Target, a DUF167 domain-containing protein from the Parcubacteria group: MKEYRIKVLAEQKRESVERARDGRLLVSVNAKRVEGRANERARGLVAEFLSVPVCDVSIVRGHNLPTKTIRVRTA

Starting antibody Fv, numbered sequentially along each chain: VH: QVQLQQPGAELVKPGASVKLSCKASGYDFELAIMNWVKQRPGQGLEWIGNILPFIDRINYNERFKSKATLTVDTSSSTAYMQLSSLTSDDSAVYYCARSYHVSNHEFYWGQGTLVTVSA VL: EIVMTQAAPSVPVTPGESVSISCRSSKSLLSSNGILRLYWFLQRPGQSPQLLIYRGSNRASGVPDRFSGSGSGTAFTLRISRVEAEDVGVYYCLQTDETSWTFGAGTKLELK

Predicted structure:
Amino acid sequence: MKEYRIKVLAEQKRESVERARDGRLLVSVNAKRVEGRANERARGLVAEFLSVPVCDVSIVRGHNLPTKTIRVRTA
Amino acid sequence: QVQLQQPGAELVKPGASVKLSCKASGYDFELAIMNWVKQRPGQGLEWIGNILPFIDRINYNERFKSKATLTVDTSSSTAYMQLSSLTSDDSAVYYCARSYHVSNHEFYWGQGTLVTVSA
Amino acid sequence: EIVMTQAAPSVPVTPGESVSISCRSSKSLLSSNGILRLYWFLQRPGQSPQLLIYRGSNRASGVPDRFSGSGSGTAFTLRISRVEAEDVGVYYCLQTDETSWTFGAGTKLELK
């Protein structure tokens, strides 16, 4: 399993996963910043980017913060 | 713009190995999946495997696990496929293809490398 | 493992006609996220494959609107309205599961 730091930008017109200057993944989602919707969409985009099932991607720290740590099951 | 550069041809002897290259430009190499595809003359496309450099994840088609080895060099944005123990069945065109990325849904293909295995 | 079937190995066509090319999967290609993991490619003679349709029905950049993809679950269709000479080649469907990808065997579009 590997852990990655991401920054989630909610309420964006275009969805993307990009590399930030500091090495984090910058995850832009078109979901609202309420009731975990942005977190769920961010998990979906990361899973799609990594080509893994969504159930293999979890947020392990920073649920209520823009900067989060995700854990990915790689095997 | 996305470009994938492959050598045009490789001539190799039976029993040898060859390492095919695919140099990428125009995108963040680590954040997209690189695929390898085989096409024998007059035949269809066969997926060999892929690699996602960001997490070093490699998937192989079971039929190619003992034949192909996928690697990358992120400093040169180059993907490699080594084919071992070559036989005439390995004579084919081998394509690299960058598959879907979440920020760009389109696939991009190299021009292919013709590998000819002959004595 | 998912089997992709293109039942017709070739389809003859007269320029100006409309044609449909079929592809079937042994398993649903709809992901848990609602994404249809189905793609169509054209390979013209002597060329690399070219993406036509991604995620079941979305045209790739530069692909004319006379190409359209449809279908759901396990049955898929590529439709080409008003076929032109440049449309000659072999059409492949592709499924993109997370760990294993499968091309169909291809359908050759030929001018009569």

The structures and binding effects here are model predictions, so experiments could show something different.

## Design 1: CDR-H2, H3 and L1

Together, VH L52->Y and V102->I and VL N33->K and I35->Y are predicted to impair binding relative to the starting design. Before the edits, VH L52 rests against target L50 and VH V102 against target V17 and L45, while the two VL residues only graze the target. The larger side chains may crowd these spots, but the variant has no reliable pose to confirm it. The starting design is kept.

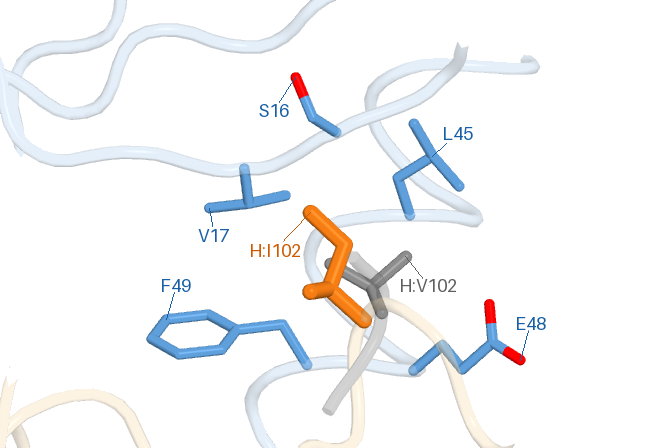
VH V102->I laid onto the earlier pose, with the old side chain gray, the new one orange, and target S16, V17, L45, E48 and F49 blue. Throughout, dashed lines are the polar contacts of just the one model drawn; some don't hold up in repeat predictions, and the text doesn't count them.

## Design 2: CDR-H2 and L1

VH L52->F and F54->L, with VL S31->N and I35->V, are predicted to improve binding greatly. VH F52 keeps the leucine's contact with target L50 and also reaches target F49. VH L54 settles on F49 too, giving up the old ring's contacts with target Y4, L25 and L50, while VH H101 loses its packing on F49. VL V35 sits more closely against target E48, and VL N31 makes no lasting contact.

Moving the ring may give a better fit around the hydrophobic helix residues F49 and L50, though no edit is tested alone. All four are carried forward.

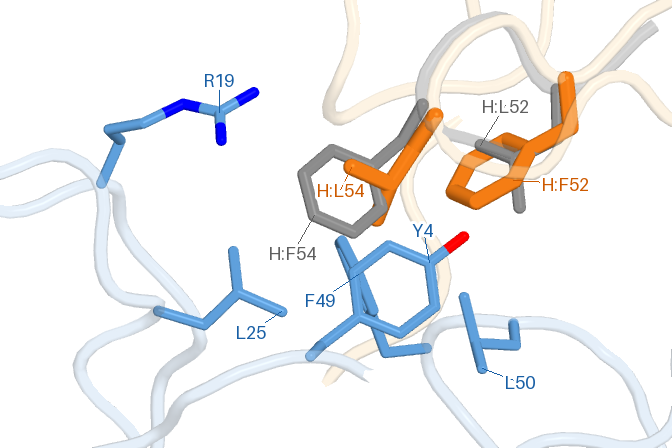
VH F54->L and L52->F beside target Y4, R19, L25, F49 and L50.

## Design 3: CDR-H1, H2 and L1

For VH E30->D, I33->T and R57->Y with VL V35->D, the predicted effect is strongly negative against the best design so far. No dependable pose emerges, leaving the old contacts as the only clues. Shortening VH E30 could strain its salt bridge to target R19, and replacing VH R57 removes the arginine that hydrogen-bonds to the target L50 backbone. VL D35 would also put an acid beside target E48. The edits are dropped.

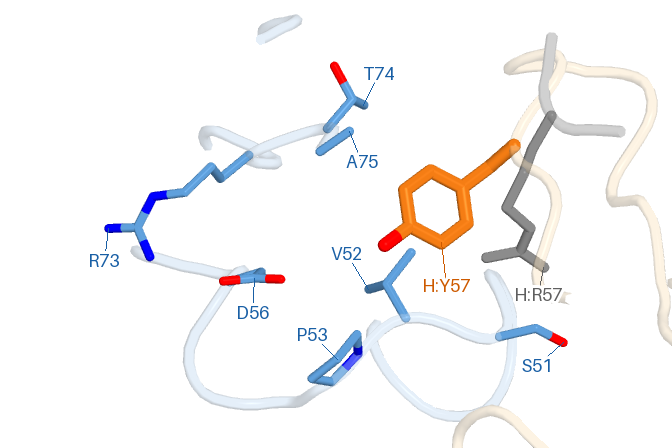
VH R57->Y near target S51, V52, P53 and T74.

## Design 4: VH 52, 54 and 102

VH F52->Y, L54->M and V102->I are predicted to be very harmful, so design 2 stands. All three original residues touch target F49, with VH V102 also meeting target S16 and L45. The variant cannot be placed with confidence, but this cluster may be too snug for an extra hydroxyl or longer chains. As in design 1, VH Y52 and I102 arrive together and their effects cannot be separated.

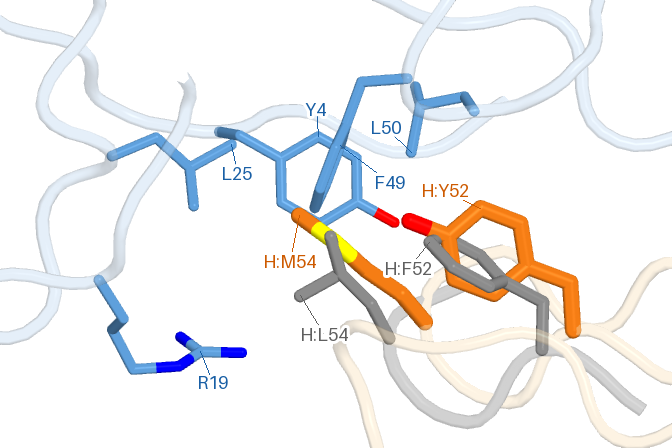
VH L54->M and F52->Y with target Y4, L25, F49 and L50.

## Design 5: CDR-H2 and H3

Combining VH I55->T, R57->S, Y100->W and V102->Y is predicted to impair binding severely. In design 2, which is kept, VH I55 lies against target Y4 and L50, and VH Y100 hydrogen-bonds to the target V17 backbone while touching target F49. The new contacts are uncertain. Plausibly, the smaller CDR-H2 residues fall short of target L50, while the enlarged CDR-H3 residues crowd F49.

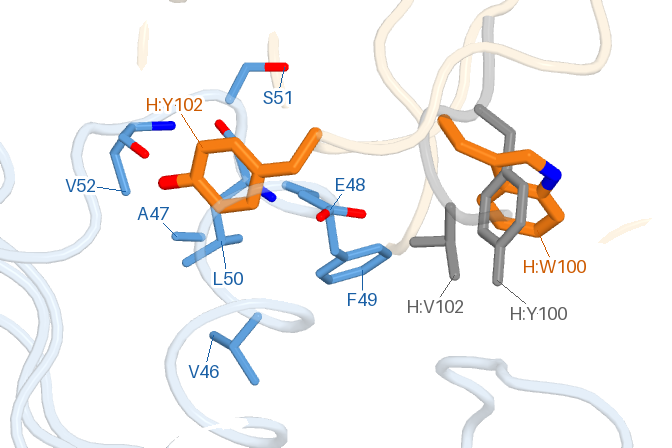
VH V102->Y and Y100->W laid onto the earlier pose, with target residues V46 to V52.

## Design 6: Aromatics in CDR-H3

With VH Y100->W, V102->F and S103->H, the predicted effect is negative. VH F102 adds target V17 to the valine's contacts, VH H103 reaches target S16, and VH H101 returns to target F49. However, VH W100 loses both the tyrosine's bond to the V17 backbone and its contact with F49. The added packing apparently does not make up for that anchor, and design 2 remains the best design so far.

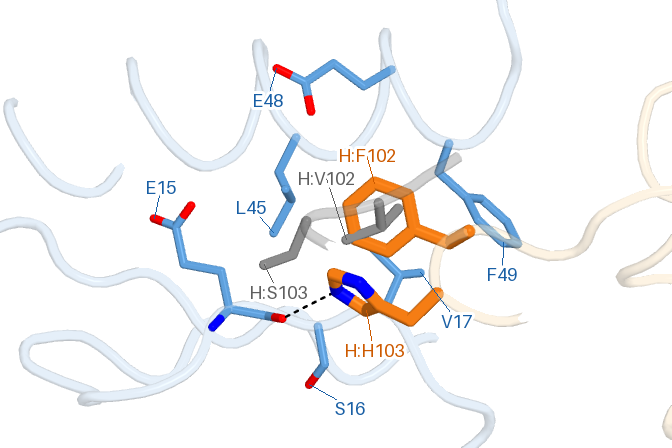
VH V102->F and S103->H near target S16, V17, L45 and F49.

## Design 7: VH 30, 56 and 57

VH E30->D, D56->Y and R57->W are predicted to be highly harmful and are not kept. Each alters a polar link: VH E30 pairs with target R19, VH D56 with target K2, and VH R57 with the target L50 backbone. There is no trustworthy new pose, but bulky, neutral rings seem poor substitutes for the two charged CDR-H2 residues.

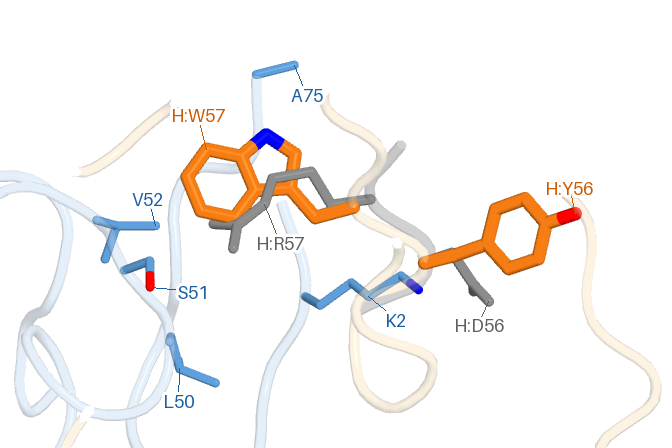
VH R57->W and D56->Y beside target K2, L50, S51 and V52.

## Design 8: VH 101, 104 and 105

The set VH H101->N, N104->P and H105->N is predicted to be helpful. Where VH H101 only brushes the target, N101 hydrogen-bonds to the backbone of target F49 and packs against that residue. A compact amide may suit the backbone exposed near the end of this helix. VH D28 also gains packing on target R19. VH P104 and N105 have no stable target contacts, although they could help shape the loop. This becomes the best design so far.

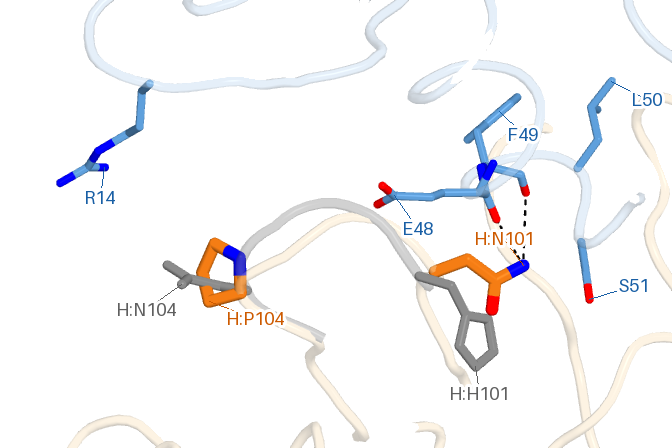
VH H101->N and N104->P with target R14, E48, F49, L50 and S51.

## Design 9: VH 31 and 55, VL 32

VH L31->Q and I55->L plus VL S32->I are predicted to impair binding sharply. VH L31 nestles among target E18, R19, L25 and F49, whereas the glutamine offers only hydrogen bonding to R19. VH L55 loses the isoleucine's packing on target Y4 and L50, and VL 32 stays peripheral. The pose shifts, and although CDR-H3 gains contacts, VH D28 and E30 lose their salt bridges to R19. The original hydrophobic residues may help hold those acids in register. Design 8 is retained.

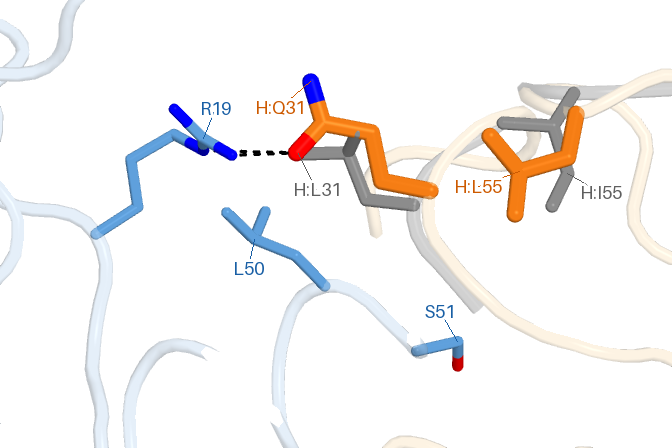
VH L31->Q and I55->L near target R19, L50 and S51, with the old binder laid onto the new pose.

## Design 10: VH 34, 54 and 101, VL 31

For VH M34->T, L54->F and N101->K with VL N31->D, the predicted effect is negative. VH F54 touches more of the target than the leucine, adding Y4 and L50. But VH K101 trades the bond to the target F49 backbone for packing on target E48, and VL N33 loses its bond to the target V54 backbone. Those losses may outweigh the extra packing. VH 34 and VL 31 have no lasting contact before or after. Design 8 stands.

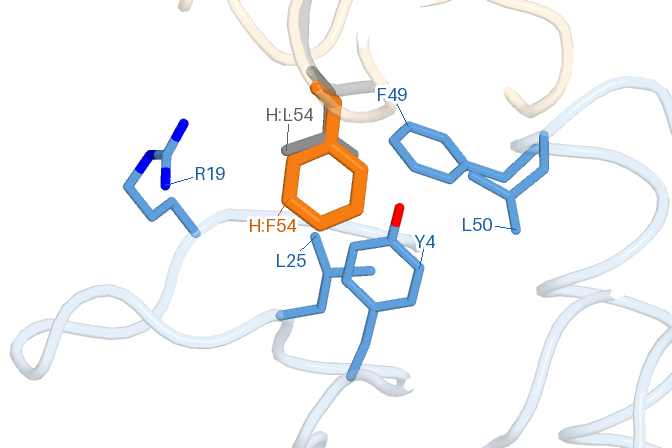
VH L54->F among target Y4, L25, F49 and L50.

## Design 11: All three VH loops

VH L31->F, F52->Q, R57->D and N101->L are predicted to be very harmful and are discarded. With no reliable pose, the explanation rests on chemistry. VH D57 and L101 lack side-chain donors for the bonds their predecessors make to the backbone of target L50 and F49. VH Q52 puts a polar group on that hydrophobic pair, and VH F31 may overfill the leucine's niche.

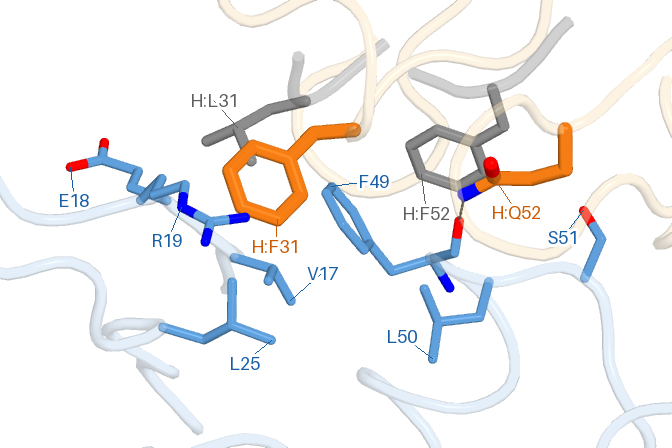
VH L31->F and F52->Q beside target E18, R19, L25, F49 and L50.

## Design 12: VH 52, 57 and 100, VL 32

Making VH F52->L, R57->L and Y100->K along with VL S32->P is predicted to impair binding. VH K100 preserves the tyrosine's contacts with the target V17 backbone and F49, so the cost may lie elsewhere. VH L52 no longer reaches F49, and VH L57 loses the bond to the target L50 backbone. VL N33 and R55 also let go of target V54 and E48, respectively. Despite new CDR-H2 contacts with target Y4 and T74, design 8 stays ahead.

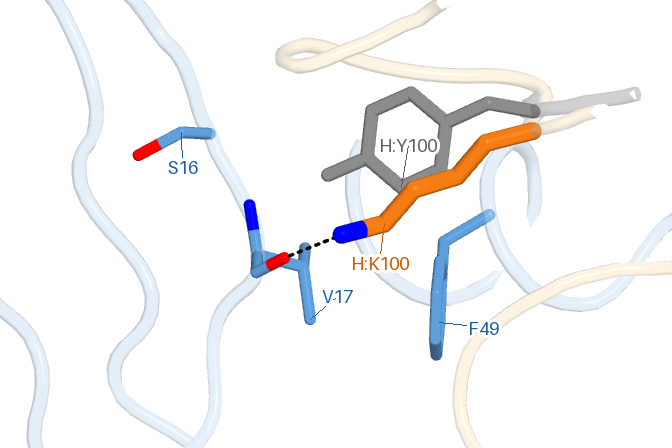
VH Y100->K with target S16, V17 and F49.

## Design 13: VH 53 and 103, VL 56 and 97

For VH P53->L and S103->G with VL G56->A and D97->V, the predicted effect is positive. The old residues at most skim the target and the new ones make no steady contact, so direct contacts do not explain the gain. Nearby, VH L54 gains packing on target Y4 and L50 and bonds to Y4 through its own backbone. Meanwhile VH F52 leaves target F49, VH I55 leaves Y4, and VH R57 loses its bond to L50. Removing the proline may let CDR-H2 resettle. All four edits are carried forward.

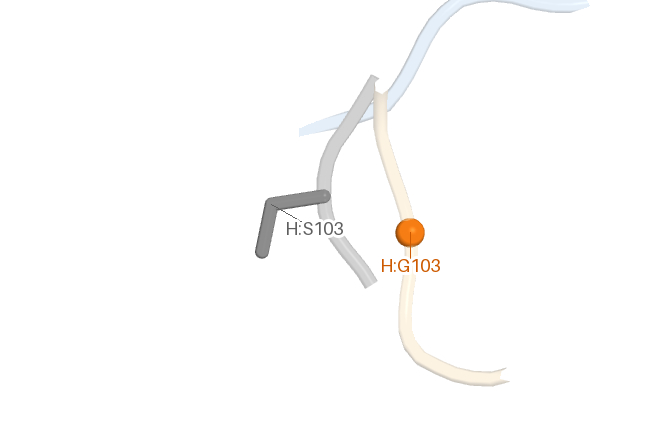
VH S103->G, with the old binder laid onto the new pose and no target residue close enough to draw.

## Design 14: CDR-L1 and L3

VL N31->D, N33->D, V35->L and V97->L are predicted to impair binding greatly. In the best design so far, both asparagines hydrogen-bond to target E48, and VL N33 also bonds to the backbone of target V52 and V54. The aspartates lose these bonds, and VL D33 places a negative charge close to E48, probably repelling it. VL L35 only grazes E48, and VH Y100 loses its hold on target V17 and F49. Design 13 is kept.

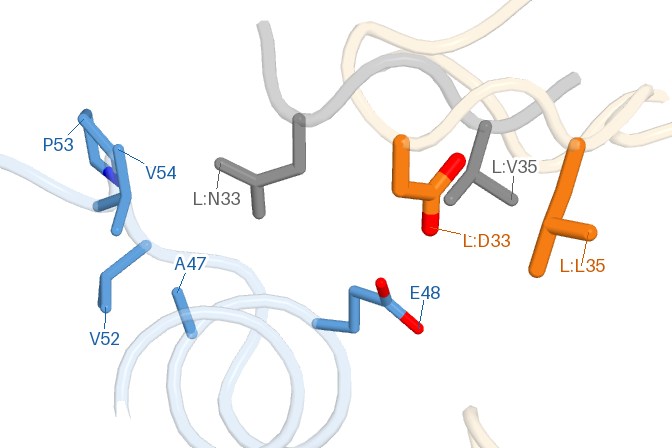
VL N33->D and V35->L near target E48, V52, P53 and V54.

## Design 15: VH 28 and 100, VL 31

VH D28->R and Y100->F with VL N31->D are predicted to be strongly harmful and are dropped. VH R28 replaces a salt bridge to target R19 with neighboring positive charges. VH F100 still touches target F49 but, lacking the hydroxyl, loses the bond to the target V17 backbone. Target E48 loses its hydrogen bonds from VL 31, VL N33 and VH N101, though it gains a salt bridge with VL R55. Any of the three edits could contribute.

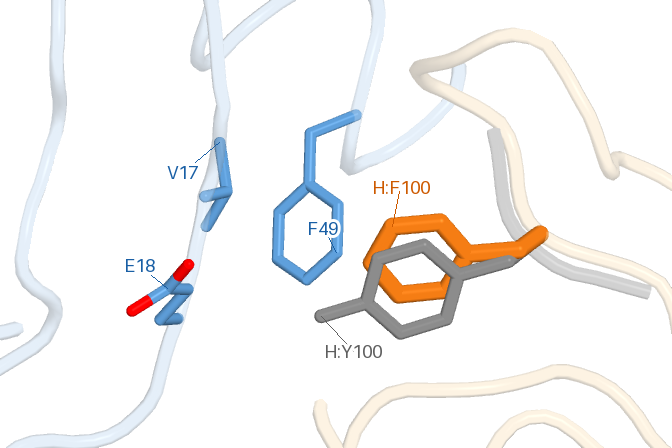
VH Y100->F beside target V17, E18 and F49.

## What the predictions favor

The best design overall is design 13, which also carries the edits of designs 2 and 8 and is predicted to bind far better than the start: VH: QVQLQQPGAELVKPGASVKLSCKASGYDFELAIMNWVKQRPGQGLEWIGNIFLLIDRINYNERFKSKATLTVDTSSSTAYMQLSSLTSDDSAVYYCARSYNVGPNEFYWGQGTLVTVSA VL: EIVMTQAAPSVPVTPGESVSISCRSSKSLLNSNGVLRLYWFLQRPGQSPQLLIYRASNRASGVPDRFSGSGSGTAFTLRISRVEAEDVGVYYCLQTVETSWTFGAGTKLELK

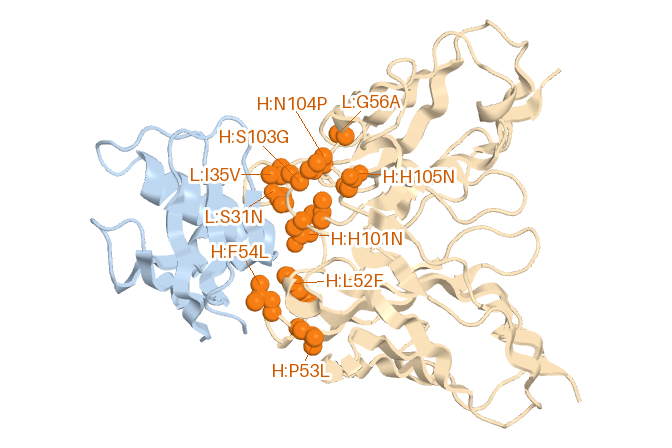
The whole final complex, with the target pale blue, the binder pale orange and side chains that differ from the start as orange spheres.

The predictions favor a closely fitted hydrophobic center over target F49 and L50, extending to Y4, L25 and L45. VH L31, F52, L54, I55 and V102 supply it, with the CDR-H2 ring at 52 and aliphatic side chains at the other positions.

Around this center, they favor hydrogen-bond donors that reach the target backbone: VH Y100 to V17, VH N101 to E48 and F49, VH R57 to S51, and VL N33 to V52 and V54. The target's charges need complementary partners. Acidic VH D28 and E30 meet R19, and VH D56 meets K2. Target E48 is surrounded by the neutral amides of VL N31 and N33, the basic VL R37 and the small hydrophobic VL V35.

The predictions disfavor acids in CDR-L1 near target E48, a positive charge facing target R19, larger residues at VH 102, tyrosine or glutamine at VH 52, and giving up backbone hydrogen bonds for extra bulk. Because every design combines several edits, these preferences for individual positions remain inferences.